Client: The target is a DUF488 domain-containing protein from Cyanophyceae.

Target sequence: MNKTSKDQYFILTFGYGNRVNYDTLLDYIKEFKIDFLIDVREKPRAWSRKWYGDQLEKFCHEQGIEYLSETTLGNVSGTSHWVSPDPKKAEQVLQDIAQKTQSKTVLLLCAEMDHHRCHRVEVAEKLQELIHLPIKHLE

Starting binder: VEVLFDFNFKGGSYEYKMNKVMDEFEEIFERYKRRGASPEARERLLNEIREILKRYFPGWSERDVREFVEFLYEEHLQ

Folding the sequences together gives this model.
């Protein structure tokens, strides 16, 4: 009988900050064997086209990972405290994500470099209630 | 062109402020794309970008504003 070992899975968070390329993100994708990148920006856009949702989706597909833009997991508070533009839909979206990500590693992406300043911490904690994976905030 | 821009400020979300500014830029970018490029249209657009930046970032130097205007044009309209 083959001995089963379960890969360690995570809920990861990442902010692109002022980065000008995907090098750091690519290193994390390979290190953690990321299965899903979930963009939790209310609007998946940036000063640079590099971090627009359509460009990021193309990059993710080139790496063989799924990209999901979930604007209801975005933040309209103007602070690190998470206020979704549609809290009921955000809850449903989290349930759907939890179903899709059983036994998988997911990365939540937003703009802010420092996770203490970003709503993605609260989103990750909410998702953790549903899929019970450890959280790791990447820099 | 590299963006040499630091939005790390206390009590505020970087993404929130960026989105407020980008809402205005997208309106003028779409108008410019509909009208087609000409030297006159380009000059008007660059002035509009400059005035928006000055309103949101009144402490920036003229050099920083000029460089960011050029960066936004290259990123979104070239």

All structures and binding effects here are computational predictions, with no experimental measurement behind them.

What does D23S+E26A do to the binder?

Consultant: D23S+E26A is predicted to be severely damaging. On the binder's first helix, D23 forms salt bridges with target K43 and R45, and E26 pairs with R45 too. The mutant cannot be placed reliably, so its contacts are unknown, but losing both acids beside a basic patch is a plausible cause. The starting design remains the incumbent.

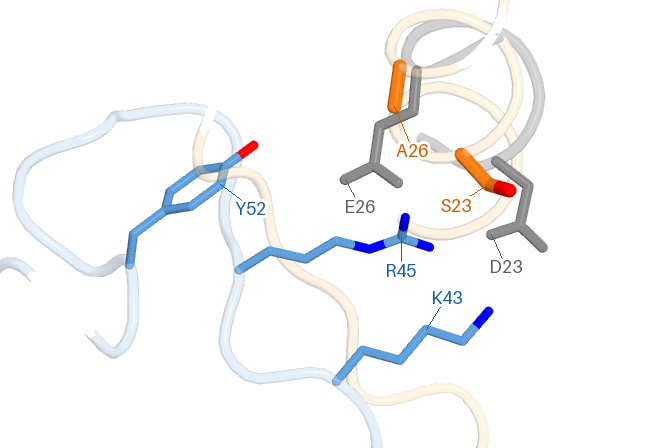
D23S+E26A is overlaid on the earlier pose near target K43, R45 and Y52, with old side chains gray, new ones orange and target residues blue. In every panel, a dashed line is a polar contact in that particular model; the text counts only contacts that most of the models share.

Client: What about E15S+M22Y?

Consultant: Predicted affinity decreases sharply. In the incumbent's first helix, E15 rests against target R41 and A111, and M22 against target R45 and W47. Serine may be too short, or tyrosine too bulky to replace a flexible methionine, but the mutant's pose is too uncertain to tell.

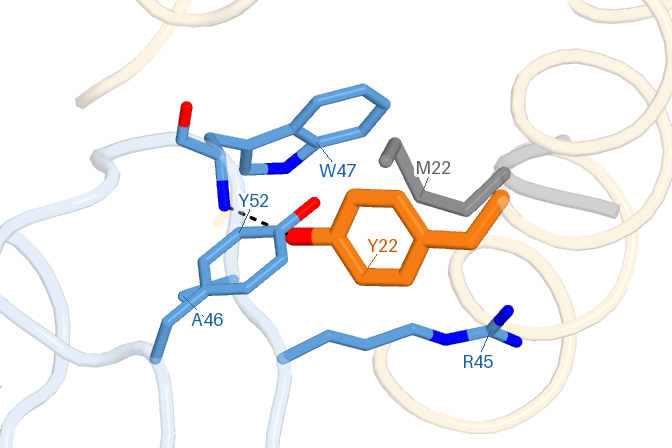
M22Y is shown with target R45, A46, W47 and Y52.

Client: And L72W, on the third helix?

Consultant: L72W is predicted to be damaging. Leucine only grazes target W47, and the larger tryptophan does no more. Binder E15 even gains a hydrogen bond to the backbone of target E42, so the contacts do not explain the loss.

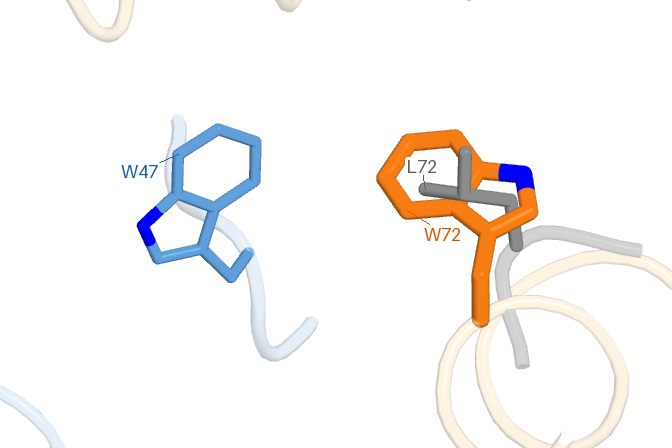
L72W appears beside target W47.

Client: How does V3E+G12L+R35E+E75D fare?

Consultant: Predicted affinity increases, and this mutant becomes the incumbent. On the third helix, the shorter D75 gives up target S48 and settles against R49, keeping the hydrogen bond to its backbone. Binder E3 brushes target N18, binder L12 retains a backbone hydrogen bond to target R117, and position 35 still has no lasting contact. Binder E26 also gains a hydrogen bond to target Y52. No single mutation can take the credit.

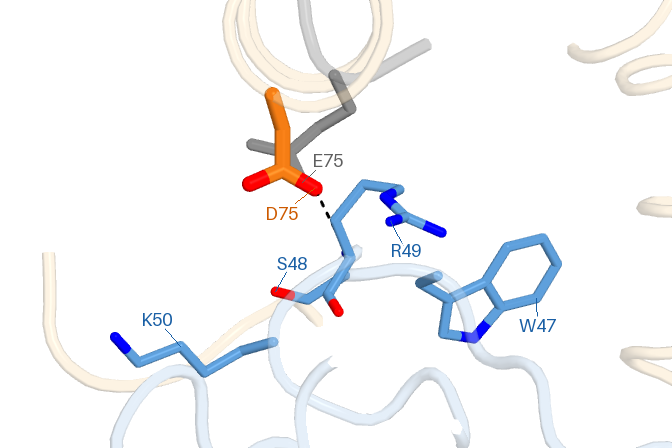
E75D is shown with target W47, S48, R49 and K50.

Client: What happens with F7L+F68Y?

Consultant: The pair is predicted to be damaging. Both phenylalanines, one in the N-terminal loop and one on the third helix, lie against target W47, and neither replacement does. W47 meets binder L53 and L72 instead, losing its contacts with binder Y14 and M22. This suggests a less suitable pocket around the tryptophan.

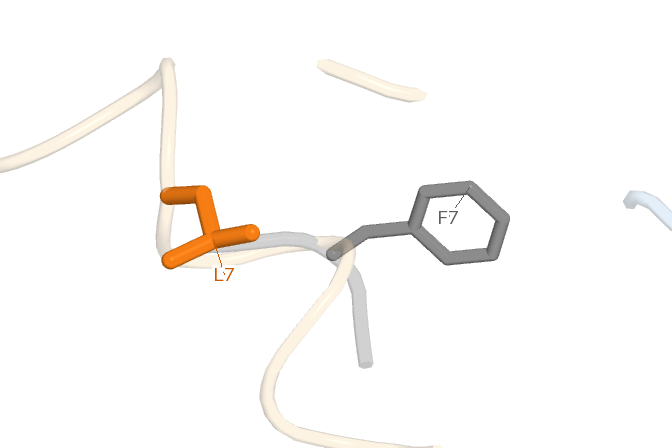
F7L is shown with the old binder overlaid on the new pose and no target residue near enough to draw.

Client: What does V1D do?

Consultant: V1D is predicted to be tolerated, and the incumbent stays. The terminal valine has no stable target contact. Aspartate comes near the target's own D23, but the like charges appear to cost little, perhaps because a chain end can move away.

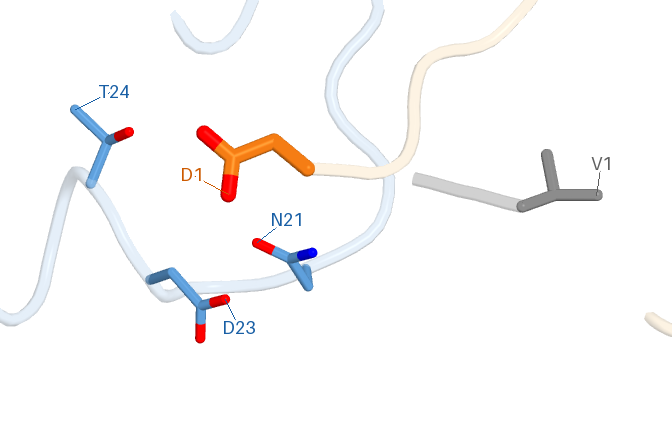
V1D appears near target N21, D23 and T24, with the old binder overlaid on the new pose.

Client: And E3I+L4A+S13E+E26D?

Consultant: Predicted affinity decreases. Binder S13 shares a backbone hydrogen bond with target G78 and touches T79, whereas E13 only skims G78. Binder D26 keeps the salt bridge to target R45 but loses the packing there and the bond to target Y52, possibly for lack of reach. I3 and A4 make no lasting contact, while binder L12 and F25 release target R117 and W47, respectively. Any of these losses could contribute.

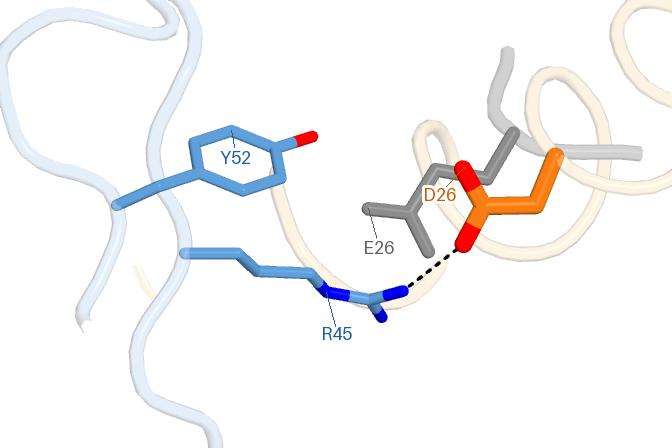
E26D is shown with target R45 and Y52.

Client: How about F7I+Y16H+F71L+D75N?

Consultant: This mutant is predicted to be very damaging. Binder F7 and F71 both touch target W47, with F71 also on S48, and their aliphatic replacements lose those contacts. Binder H16 still meets target G78, and N75 still bonds to the backbone of target R49, although it and binder H76 stop packing against that arginine. Lost aromatic packing is a plausible cause, but it is not isolated here.

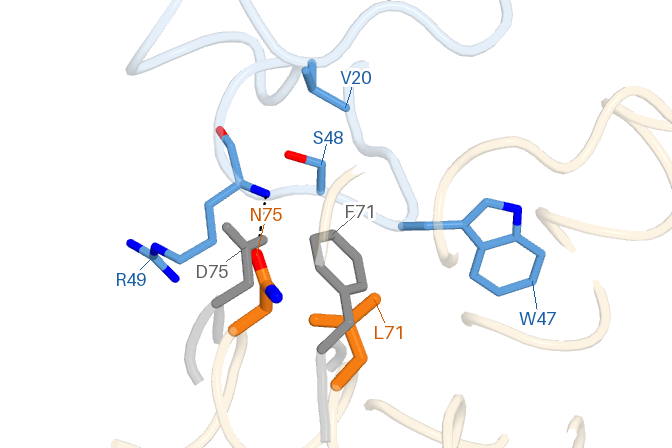
F71L+D75N is shown with target V20, W47, S48 and R49.

Client: What does M18K do on the first helix?

Consultant: With M18K, predicted affinity decreases. Methionine nestles against target A46 and W47. Lysine keeps W47 and adds hydrogen bonds to target Y16 and the R45 backbone, but brings a positive charge close to target R41. Binder L12 also loses its bond to target R117. Repulsion may outweigh the new hydrogen bonds.

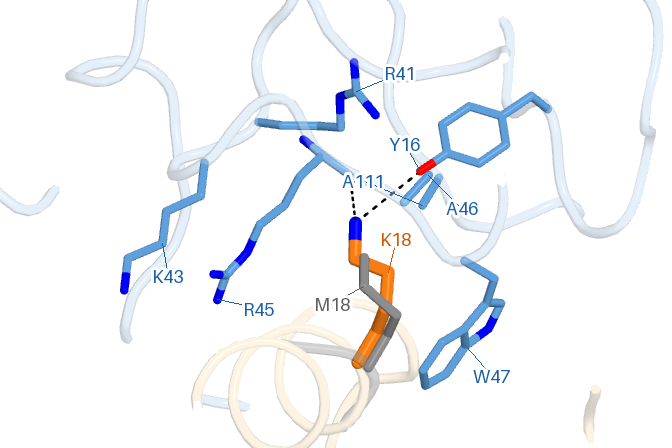
M18K appears among target Y16, R41, R45, A46 and W47.

Client: And E2L+F71W?

Consultant: Predicted affinity is essentially unchanged, so neither mutation is kept. Binder E2 grazes target N18 and V20, while L2 packs against both and W47. Binder W71 covers target W47 and S48 as phenylalanine does, suggesting that another aromatic ring can serve there.

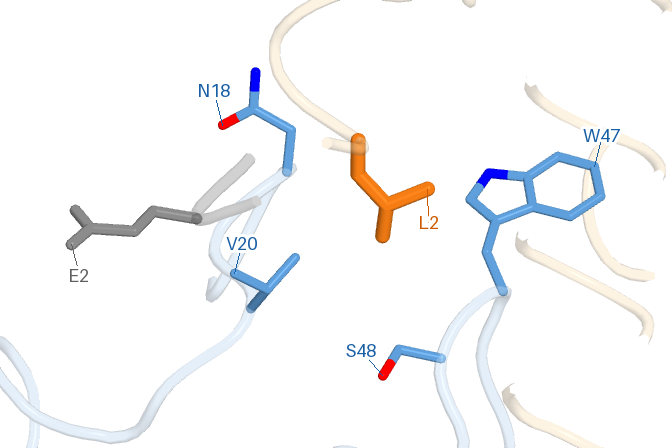
E2L is shown with target N18, V20, W47 and S48, with the old binder overlaid on the new pose.

Client: What comes of E15H+K17L?

Consultant: E15H+K17L is predicted to be advantageous and is carried forward. On the first helix, H15 keeps glutamate's packing against target R41, and adds contact with A111 and hydrogen bonds to the K43 backbone and, through its own backbone, E112. Position 17 has no stable contact either way. Binder D6, Y14 and M18 gain contacts with target M113, W47 and R45, respectively. Histidine may fit better, though leucine could help indirectly through the helix.

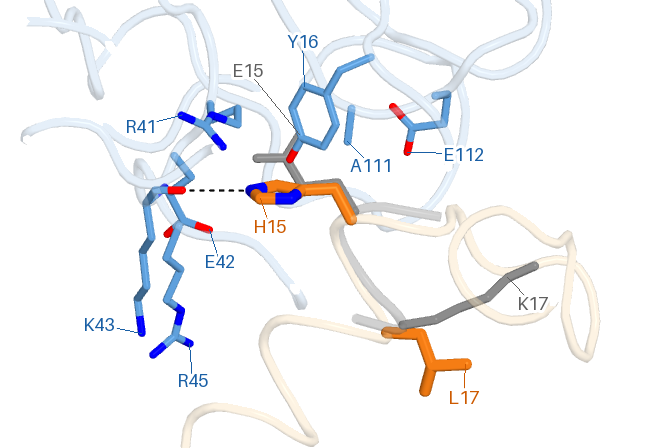
E15H+K17L is shown with target R41, K43, A111 and E112.

Client: What about S13Y+Y14F+F25Q+F68Y?

Consultant: Predicted affinity decreases greatly. Binder Y14 hydrogen-bonds to the backbone of target G17 and packs among G17, W47, A111 and E112; without the hydroxyl, F14 merely brushes E112. Binder Y13 loses serine's backbone bond to target G78, and neither Q25 nor Y68 holds target W47. The hydroxyl may be an anchor, but the other mutations prevent a firm assignment.

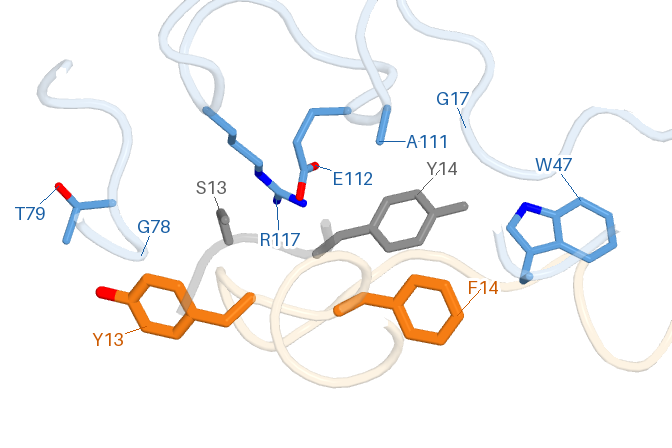
S13Y+Y14F appears with target G17, W47, G78, A111 and E112.

Client: And L4G?

Consultant: L4G is predicted to be tolerated, leaving the incumbent in place. Leucine only skims target W47, and glycine makes no lasting contact. Binder E2 and F5 lose packing around target N18 and V20, while binder F7 gains target W47 and binder Y16 gains target V76. These shifts may roughly cancel.

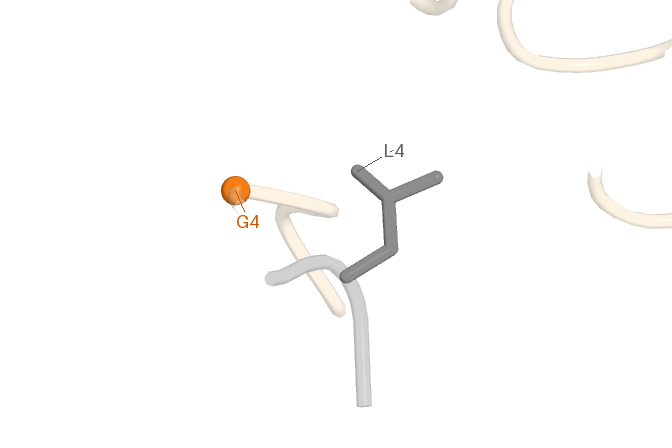
L4G is shown with the old binder overlaid on the new pose and no target residue within drawing range.

Client: What does E3L do?

Consultant: Predicted affinity increases, and E3L joins the incumbent. Where glutamate hardly reaches target N18, leucine packs against N18, V20 and W47, and its backbone hydrogen-bonds to N18. Binder E2, F5 and F7 form new contacts with N18 too, although E2 and F5 give up earlier packing. A nonpolar side chain probably suits V20 and W47 and helps seat the loop.

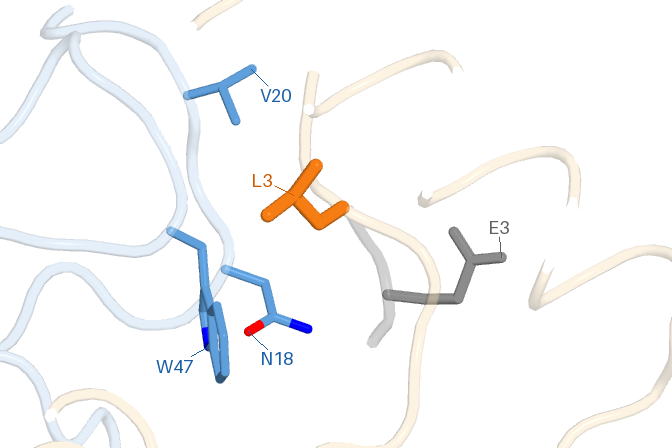
E3L appears with target N18, V20 and W47, with the old binder overlaid on the new pose.

Client: How does M18Q compare?

Consultant: Predicted affinity stays about level, and methionine is retained. Glutamine still lies against target A46 and W47, though no longer R45, and binder Y14 switches a hydrogen bond from target G17 to W47. Set beside lysine, this suggests that the site accepts a polar side chain of similar length if it is uncharged.

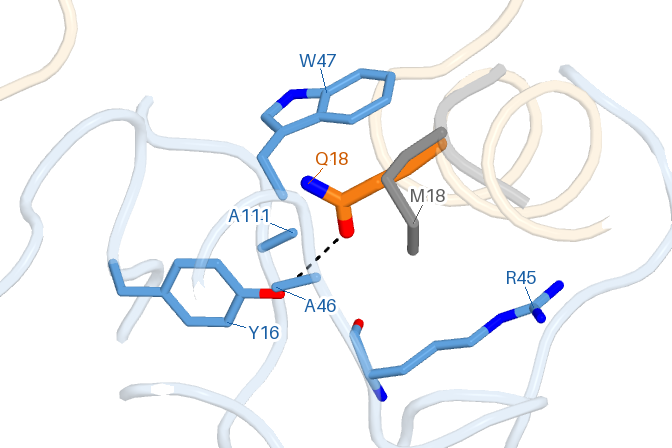
M18Q is shown with target Y16, R45, A46, W47 and A111.

Client: And E2F+L3S?

Consultant: That combination is predicted to be damaging. Binder S3 barely reaches target N18, losing leucine's packing and backbone bonds, while position 2 shifts from target N18 to V20. Binder F5 moves onto target W47 as binder F7 leaves it. Serine may be too small to seat the loop, though F2 could share the blame.

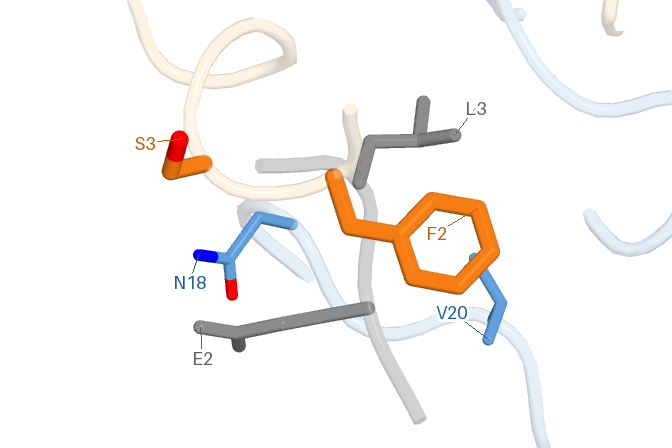
E2F+L3S is shown near target N18 and V20, with the old binder overlaid on the new pose.

Client: What happens with M18A+F25Y?

Consultant: Predicted affinity decreases steeply. Binder A18 keeps target W47 but loses R45 and A46, while binder Y25 lies more firmly on W47 than phenylalanine does. Binder L3 also loses its hold on target N18. Alanine may leave a gap that methionine or glutamine fills, but tyrosine's effect cannot be separated.

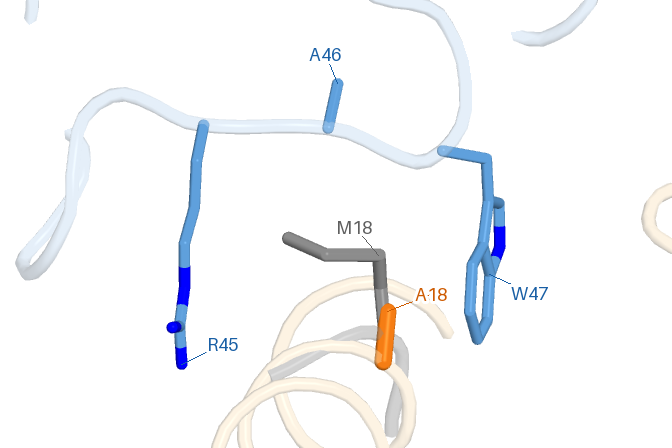
M18A appears with target R45, A46 and W47.

Client: What about E2P?

Consultant: E2P is predicted to be highly damaging. Glutamate rests against target N18, whereas proline finds no stable partner, and neighboring binder L3 loses its backbone pairing with N18 and its packing against target N18 and V20. Since leucine at position 2 appears acceptable in an earlier pair, proline's restricted backbone is a likelier cause than the missing charge.

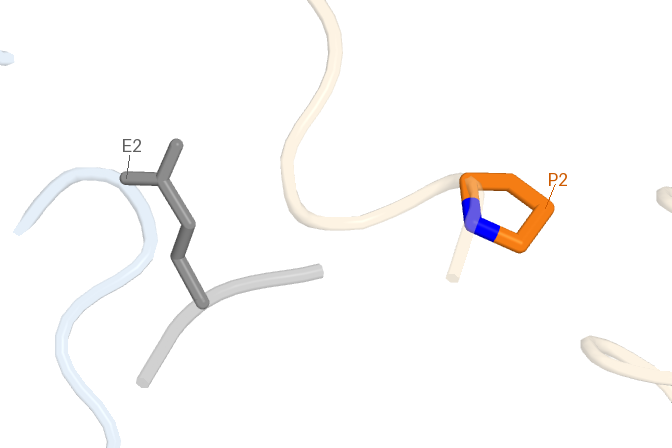
E2P is shown with the old binder overlaid on the new pose and no target residue close enough to include.

Client: And F71M?

Consultant: Predicted affinity decreases by a wide margin. Binder F71 sits against target S48, and methionine loses that contact. Binder L3, F5 and F7 also lose contacts with target N18. Together with the tryptophan and leucine mutants, this suggests that an aromatic ring here supports the wider interface.

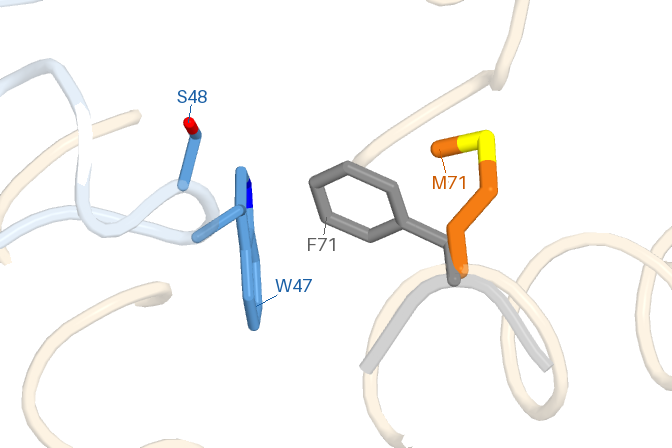
F71M is shown with target W47 and S48.

Client: Which design is best overall?

Consultant: It is the incumbent established by E3L, which differs from the start by V3L+G12L+E15H+K17L+R35E+E75D. Its predicted affinity is far higher than the starting design's, and its interface is modelled with confidence.

Final binder: VELLFDFNFKGLSYHYLMNKVMDEFEEIFERYKREGASPEARERLLNEIREILKRYFPGWSERDVREFVEFLYEDHLQ

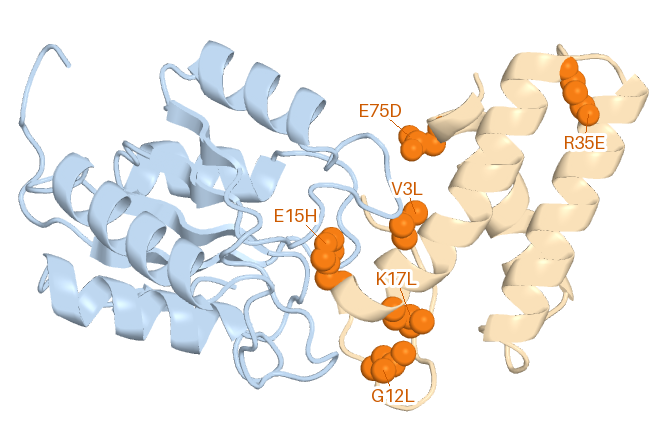
The whole final complex shows the target in pale blue, the binder in pale orange and side chains that differ from the start as orange spheres.

Client: So what does this target want from a binder?

Consultant: The predictions favor a nonpolar enclosure for target W47, supplied by binder L3, F7, M18, V21, M22, F57 and F68. Single mutations give the clearest preferences: leucine at binder position 3, with its backbone paired to target N18; a long, uncharged side chain at 18; and an aromatic ring at 71.

With less certainty, because the mutations come in groups, they favor acidic binder D23 and E26 facing the target's K43 and R45 patch, binder Y14 and H15 against target A111, binder S13 along target G78, and binder D75 at target R49.

In the binder, the predictions argue against proline at 2, lysine at 18, methionine at 71 and tryptophan at 72, and against combinations that strip away the acidic pair or the phenylalanines around target W47.